Engineer: The target is an RNA-binding S4 domain-containing protein from Thalassotalea: MTIEIEVSSQPIELYKLLKIANLVSGGGEAKIVITEGYVYLNGEPEFQKRKKIFHQDIVQFNGEEIQLICFQAPSSPQKKKKLIGEHSTSKPSNSMQIKGGRKKISL

The starting binder is a nanobody, numbered sequentially along its chain: DVQLVESGGGLVQAGGSLGLSCAASGTIGSLNSMGWYRQAPGKQREMVATSYSAGITDYADSAKGRFTISRDNAKNTVYLQMNSLKPEDTAVYYCNYRDPHPTRPGDNYWGQGTQVTVSS

Predicted structure:
Amino acid sequence: MTIEIEVSSQPIELYKLLKIANLVSGGGEAKIVITEGYVYLNGEPEFQKRKKIFHQDIVQFNGEEIQLICFQAPSSPQKKKKLIGEHSTSKPSNSMQIKGGRKKISL
Amino acid sequence: DVQLVESGGGLVQAGGSLGLSCAASGTIGSLNSMGWYRQAPGKQREMVATSYSAGITDYADSAKGRFTISRDNAKNTVYLQMNSLKPEDTAVYYCNYRDPHPTRPGDNYWGQGTQVTVSS
């Protein structure tokens, strides 16, 4: 089940997203679990705690799956090497794909 | 499974000190955290201090400079030394053990809680 977390700006750094989502108790834990390879970004382990996370990116940790939702344009360039294909960015697809709870967080 | 045994707590006057301890037993993961959260009446439970098996600690802003968490890995025990206590520190303090997993829900255990009351 994917939980949507809505934020007011993008990108946000991976370790901050884990804290906002209450997946870690603090920045120390976030650093440890990321550097140990426990956190997945879009299906691949991510080791950089300051990795930029953009709208619709999916982060997995500790049996939780969260998707970042942000309707504001990014403040920095997004790298899309893994998403060149037709990854779903359509509004209608978003409305039909989530059955879990939705959590809104303003930054 | 992990079992937690808490001790400490009680009543103390403002400016005083208290120590808490929490011993974990059972199947202890290699990458774990232990620490304390607290909950005052009408408030959300909040992190106070957390010690990670990798040697890192996190403190809430309200605890920095007054509280010290320490860990004895041989006994799987964490200690919270609380100094310069204020009435605002009055709460039930809960020991927490977490053992995250990359792809499955990790373990998350809570103690029964101990009351800390700071009188003015």
């Amino acid at each position: 089940m994917t939980i949507e977390i809505e934020v007011s700006s993008q990108p946000i750094e991976l370790y901050k997203l884990l804290k906002i989502a209450n997946l870690v108790s603090g920045g120390g834990e976030a650093k440890i679990v990321i550097t140990e390879g426990y956190v997945y970004l879009n299906g691949e382990p991510e080791f950089q705690k300051r990795k930029k996370i953009f709208h619709q990116d999916i982060v997995q940790f500790n049996g939780e799956e969260i998707q970042l939702i942000c309707f504001q344009a990014p403040s920095s360039p997004q790298k899309k090497k893994k998403l060149i294909g037709e990854h779903s960015t359509s509004k209608p697809s978003n409305s039909m794909q989530i059955k879990g709870g939705r959590k809104k967080i303003s930054l | 499974d992990v079992q937690l045994v808490e001790s400490g707590g009680g009543l103390v006057q403002a400016g005083g000190s208290l120590g808490l301890s929490c011993a974990a037993s059972g199947t202890i993961g290699s990458l774990n955290s232990m620490g304390w959260y607290r909950q005052a009446p009408g408030k959300q439970r909040e992190m106070v201090a957390t010690s990670y098996s990798a040697g890192i600690t996190d403190y809430a802003d309200s605890a920095k400079g007054r509280f010290t968490i320490s860990r004895d890995n041989a006994k799987n025990t964490v200690y919270l030394q609380m100094n310069s206590l204020k009435p605002e520190d009055t709460a039930v303090y809960y020991c927490n053990y977490r053992d995250p997993h990359p792809t499955r829900p990790g373990d998350n255990y809570w103690g029964q809680g101990t009351q800390v009351t700071v009188s003015s």

Where do they meet?

Analyst: The target offers a helix bearing Gly28, Glu29, Ile32, Val33 and Glu36, with Tyr38, Phe61 and the loop residues Asn62 and Gly63 alongside. The binder's CDR1 and CDR2 face the helix, while CDR3 reaches from Glu29 to that loop. All structures and binding effects here are computed, not measured. Each variant is compared with the reference, the best design up to that point.

Engineer: Does the G29A variant gain or lose affinity?

Analyst: It is predicted to lose affinity, with no reliable docking. The binder's Gly29, in CDR1, has no steady target contact, so contacts don't explain this. The loop may need glycine's flexibility.

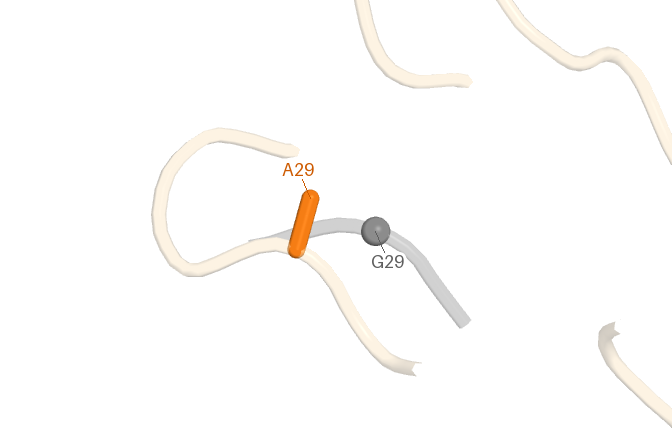
G29A, with no target residue near enough to draw; close-ups show old side chains in gray, new ones in orange and target residues in blue. The close-ups each come from a single predicted structure, whose polar contacts are dashed; a bond that most other predictions lack is treated as absent in the text.

Engineer: Does L31I+I56Y+P102I+P105G hold the target more tightly?

Analyst: Seemingly not; its modelled grip loosens and its placement is uncertain. In the reference, binder Leu31 and Ile56 both lean on target Ile32, Pro102 rests on Tyr38, and Pro105 grazes Asn62 and Gly63. Losing two prolines could slacken CDR3, but no single mutation can be blamed.

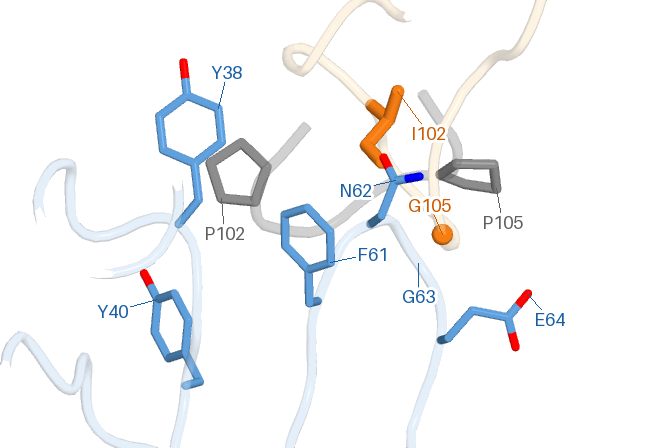
P102I and P105G, laid onto the reference pose, near target Tyr38, Tyr40 and Phe61 to Glu64.

Engineer: Should L31V+A54M+I56L+P102D be considered a downgrade?

Analyst: Yes, a predicted downgrade, with no dependable pose. Three mutations reshape binder side chains around target Ile32. The other puts a charge where proline lay against target Tyr38. Either kind of change could be responsible.

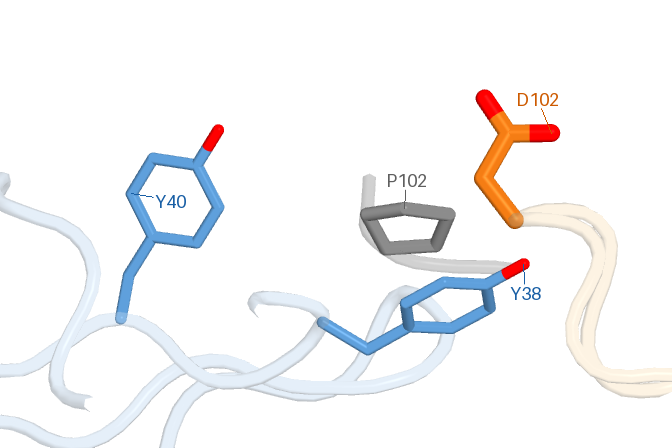
P102D, laid onto the reference pose, beside target Tyr38 and Tyr40.

Engineer: If Y52K were the only difference, would binding remain the same?

Analyst: No, it is expected to decrease, and the complex becomes uncertain. The binder's Tyr52, in CDR2, covers target Gly28, Glu29 and Ile32 and hydrogen-bonds to Ser25 and the Glu29 backbone. Lysine might seem suited to a nearby glutamate, but probably cannot replace that broad ring.

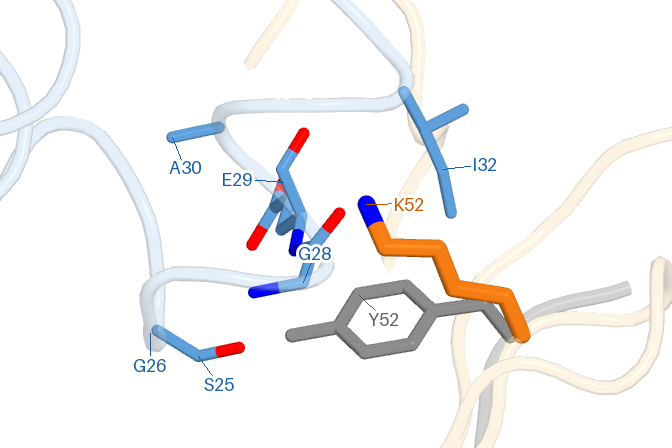
Y52K, laid onto the reference pose, among target Ser25, Gly28, Glu29 and Ile32.

Engineer: Say we engineer in L31W. Gain, loss, or no real change?

Analyst: A predicted loss, without a trustworthy binding mode. The binder's Leu31 nestles among target Ile32, Glu36 and Tyr38. Tryptophan is also hydrophobic, but may be too bulky there.

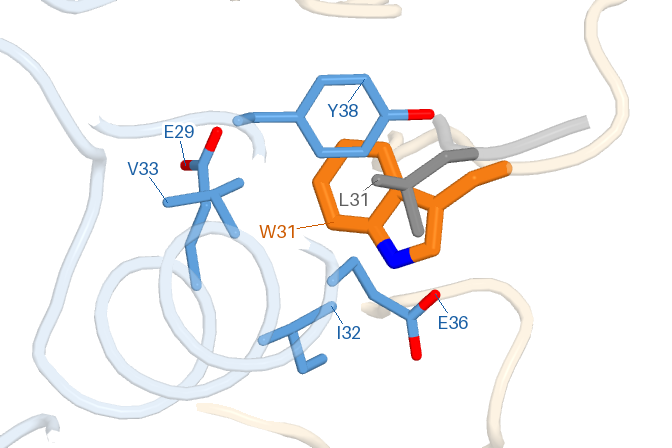
L31W beside target Ile32, Val33, Glu36 and Tyr38.

Engineer: Does P105L gain or lose affinity?

Analyst: It loses affinity in the prediction, and finds no convincing placement. The binder's Pro105 only brushes target Asn62 and Gly63, so its value may lie in restraining the CDR3 backbone.

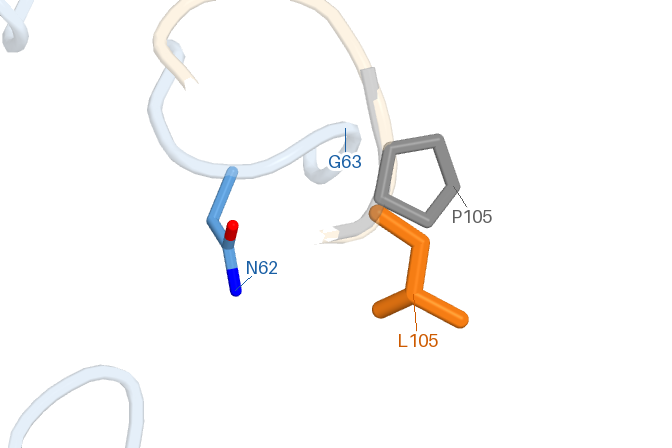
P105L near target Asn62 and Gly63.

Engineer: Does T103A hold on more tightly?

Analyst: Seemingly not; the computed grip weakens and the docking is doubtful. The binder's Thr103 has only a glancing contact with target Gly63, too little to explain this. It might support the CDR3 turn.

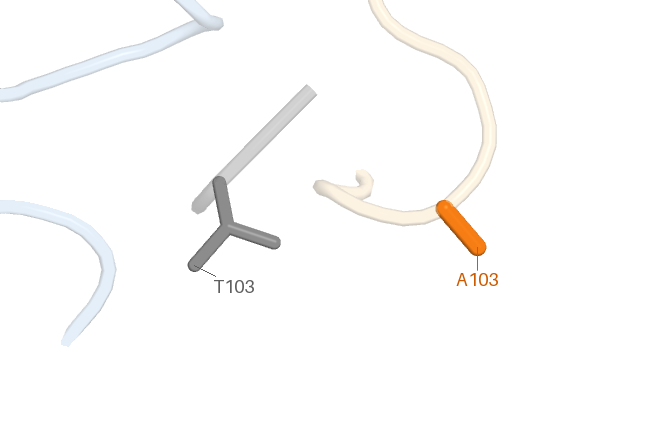
T103A, laid onto the reference pose, with no target residue near enough to draw.

Engineer: Is L31Y+Y52N+R98L+G106N a downgrade?

Analyst: Yes, as modelled, and no clear pose emerges. Besides changing binder Leu31, Tyr52 and Gly106, it removes Arg98, which forms a salt bridge with target Glu29 and a hydrogen bond to the Leu23 backbone. Leucine's side chain can do neither, though that cost is not isolated.

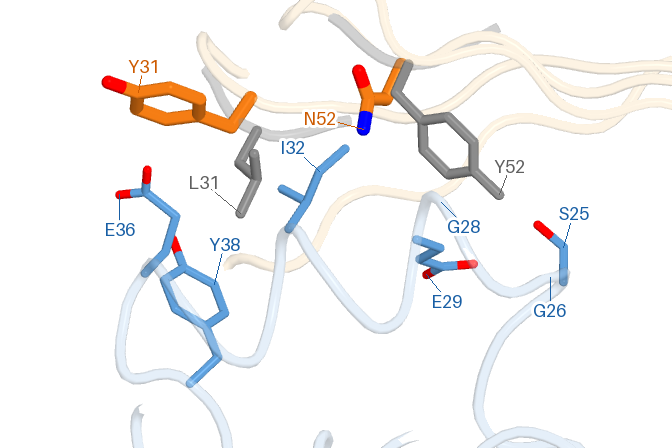
Y52N and L31Y, laid onto the reference pose, near target Ser25, Glu29, Ile32, Glu36 and Tyr38.

Engineer: With G106Q alone, would binding remain the same?

Analyst: Yes, it is predicted to stay about the same. The binder's Gly106 hydrogen-bonds to target Asn62 through its backbone; glutamine also bonds to Asn62 and lies against it. Binder Pro102 gains contact with target Tyr40, but Tyr52 and Asp58 lose Gly28, and Asp58 also leaves Gly26. These shifts may cancel. The starting design remains the reference.

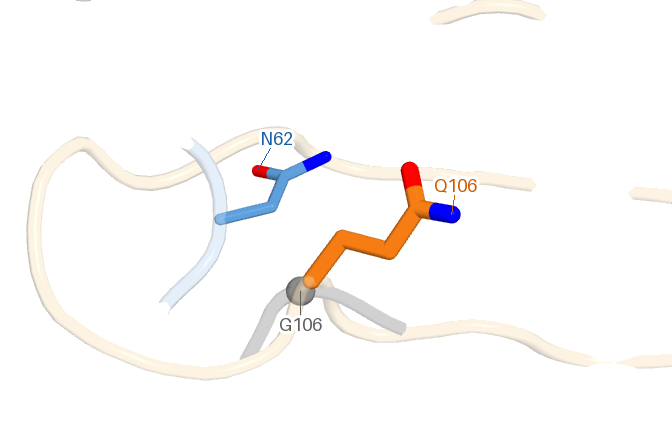
G106Q beside target Asn62.

Engineer: Say we introduce L31T+I56F+D58Y+P100V. Gain, loss, or no real change?

Analyst: A computed loss, with the binder's position unresolved. All four binder positions touch the target in the reference, including Asp58 bonding to the Gly28 backbone and Pro100 resting on Tyr38 and Phe61. Their effects cannot be separated.

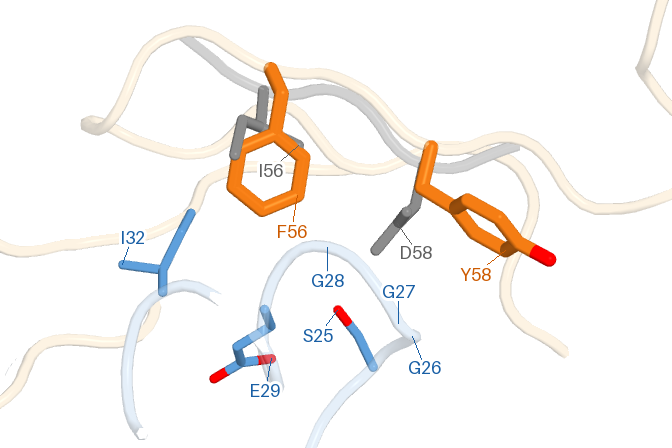
D58Y and I56F, laid onto the reference pose, near target Ser25 to Glu29 and Ile32.

Engineer: Does H101N gain or lose affinity?

Analyst: Predicted affinity falls, and the pose is unreliable. The binder's His101 hydrogen-bonds to target Asn62 through its backbone, which asparagine could also do. The contacts leave this unexplained.

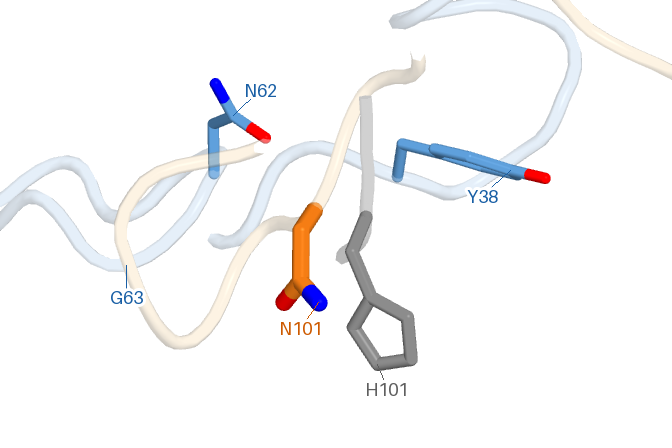
H101N, laid onto the reference pose, near target Tyr38, Asn62 and Gly63.

Engineer: Does D58E hold on more tightly?

Analyst: Seemingly yes; the modelled grip tightens, and this becomes the reference. In CDR2, Asp58 touched target Gly26 and bonded to the Gly28 backbone. Glu58 bonds to the backbones of both Gly27 and Gly28. Exposed amides at the start of a helix suit a carboxylate, and the extra reach plausibly helps. The gain comes even though binder Leu31 and Ala54 lose target Ile32, and Ile56 loses Gly28.

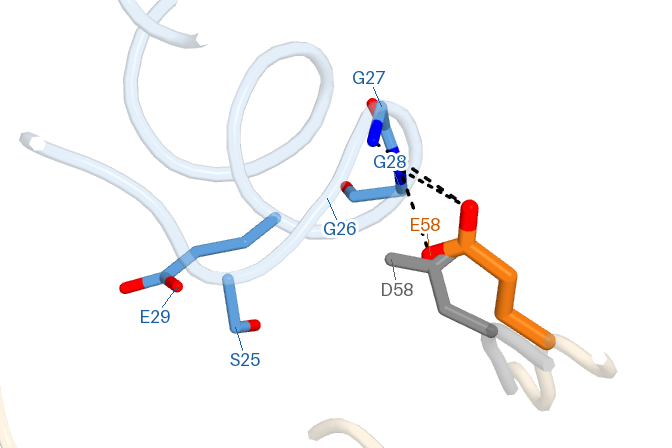
D58E beside target Ser25 to Glu29.

Engineer: Is A54T a downgrade from that reference?

Analyst: Yes, a predicted downgrade. The binder's Ala54 now has no steady contact, and threonine only skims target Ile32 and Glu36. Meanwhile binder Tyr52 loses its bond to target Ser25, and Glu58 its bond to Gly27. In this setting, the branched side chain may nudge CDR2 for little return.

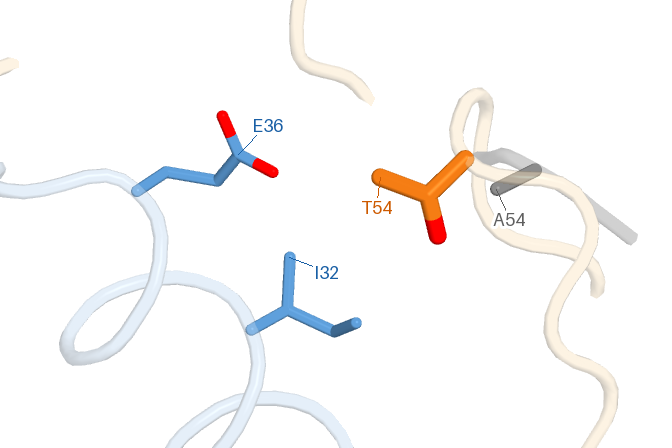
A54T near target Ile32 and Glu36.

Engineer: If P100F were the only difference, would binding remain the same?

Analyst: No, it is predicted to increase greatly, making this the reference. In CDR3, Pro100 was by now touching only target Phe61. Phenylalanine reaches Glu29, Val33, Tyr38 and Phe61, apparently filling a largely hydrophobic hollow that proline left open. Binder Leu31 also gains target Ile32 and Val33, and Tyr52 gains a hydrogen bond to Glu29. Tyr52 gives up Ser25 and Gly28, and Glu58 gives up Gly27, evidently affordable losses.

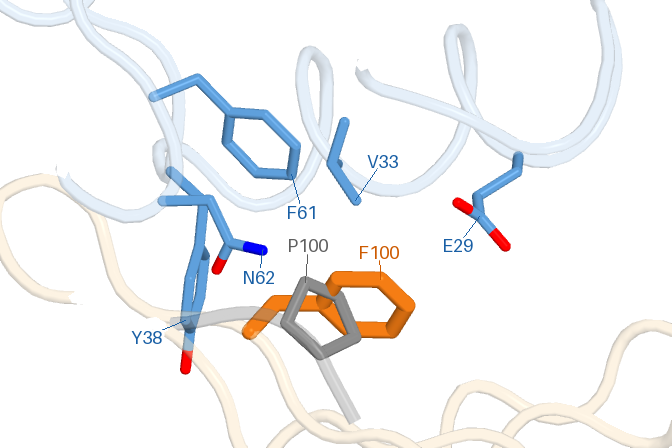
P100F among target Glu29, Val33, Tyr38, Phe61 and Asn62.

Engineer: Say we add H101R. Gain, loss, or no real change?

Analyst: An expected loss. Arginine keeps the backbone hydrogen bonds to target Asn62, though binder Thr103 loses contact with target Tyr40. Since asparagine also fared worse here, histidine may help shape the loop in a way the contacts don't reveal.

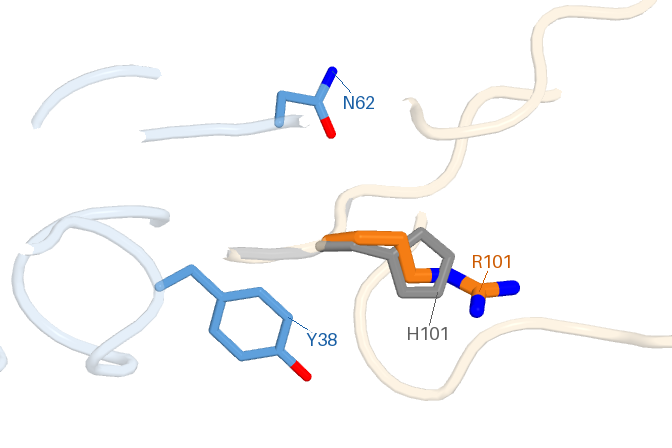
H101R near target Tyr38 and Asn62.

Engineer: Does A54T+I56E+R104A+D107G gain or lose affinity?

Analyst: It gains predicted affinity and becomes the reference. In the binder, Thr54 rests against target Glu36, which alanine only grazed, and Glu56 keeps isoleucine's contact with Ile32. Ala104 retains arginine's backbone bond to target Gly63, while position 107 makes no steady contact either way. Binder Tyr52 trades its Glu29 hydrogen bond for one to that residue's backbone, Leu31 loses Ile32, and Thr103 loses Tyr40. No mutation can take sole credit. A54T was unfavorable alone in an earlier background, so it may depend on context or be carried by the others.

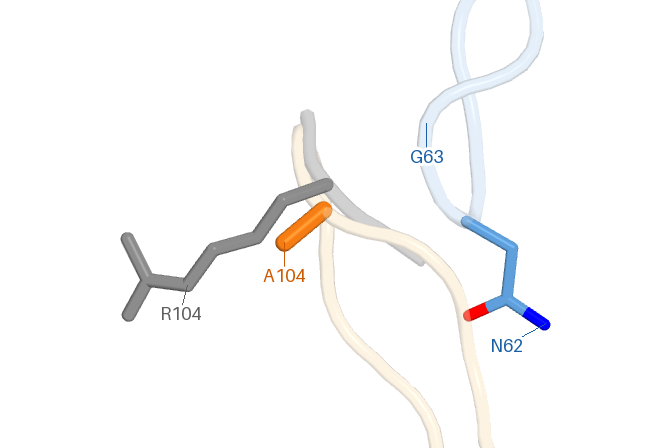
R104A beside target Asn62 and Gly63.

Engineer: Does D99E hold on more tightly?

Analyst: Seemingly yes; the computed grip tightens, and the mutation is kept. Either acid at this CDR3 position merely brushes target Asn62. However, the binder's neighboring Arg98 now lies against target Glu29 as well as forming its salt bridge, so the benefit may be indirect.

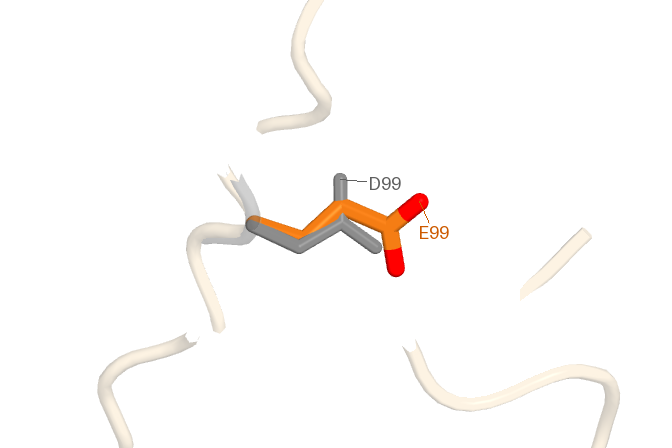
D99E, with no target residue near enough to draw.

Engineer: Which design comes out best overall?

Analyst: That last variant, carrying A54T+I56E+D58E+D99E+P100F+R104A+D107G. It is predicted to bind far better than the start, with a confidently modelled interface: DVQLVESGGGLVQAGGSLGLSCAASGTIGSLNSMGWYRQAPGKQREMVATSYSTGETEYADSAKGRFTISRDNAKNTVYLQMNSLKPEDTAVYYCNYREFHPTAPGGNYWGQGTQVTVSS

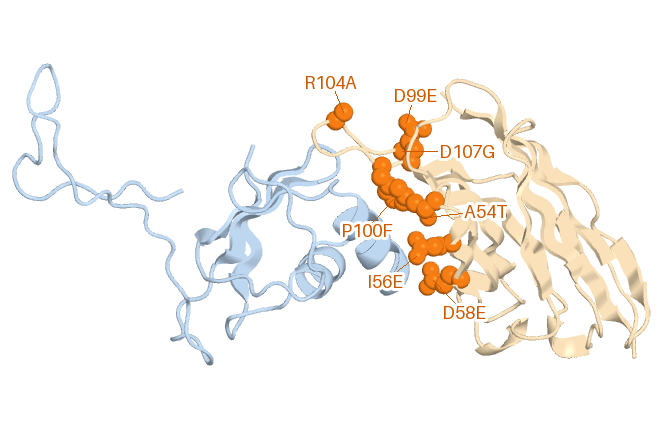
The final complex, with the target pale blue, the binder pale orange and side chains that differ from the start as orange spheres.

Engineer: What does this target want from a binder?

Analyst: The predictions favor, above all, an aromatic ring at binder position 100, against target Val33, Tyr38 and Phe61. Around it they favor a medium-sized hydrophobic leucine at 31, tyrosine at 52 over target Glu29 and Ile32, and arginine at 98 pairing with Glu29. Binder Thr54 and Glu56 add contacts along the helix, though their individual worth is unproven. Glutamate is preferred to aspartate at 58 and 99, although neither makes a steady contact in the final model.

Target Asn62 and Gly63 are held by the binder's backbone at 101, 102 and 104, so CDR3 shape probably matters, with histidine preferred at 101 and Pro102 resting on Tyr38 and Tyr40. The predictions argue against tryptophan at 31, lysine at 52, and assuming that binder residues with little contact, such as Gly29, Thr103 and Pro105, are free to change.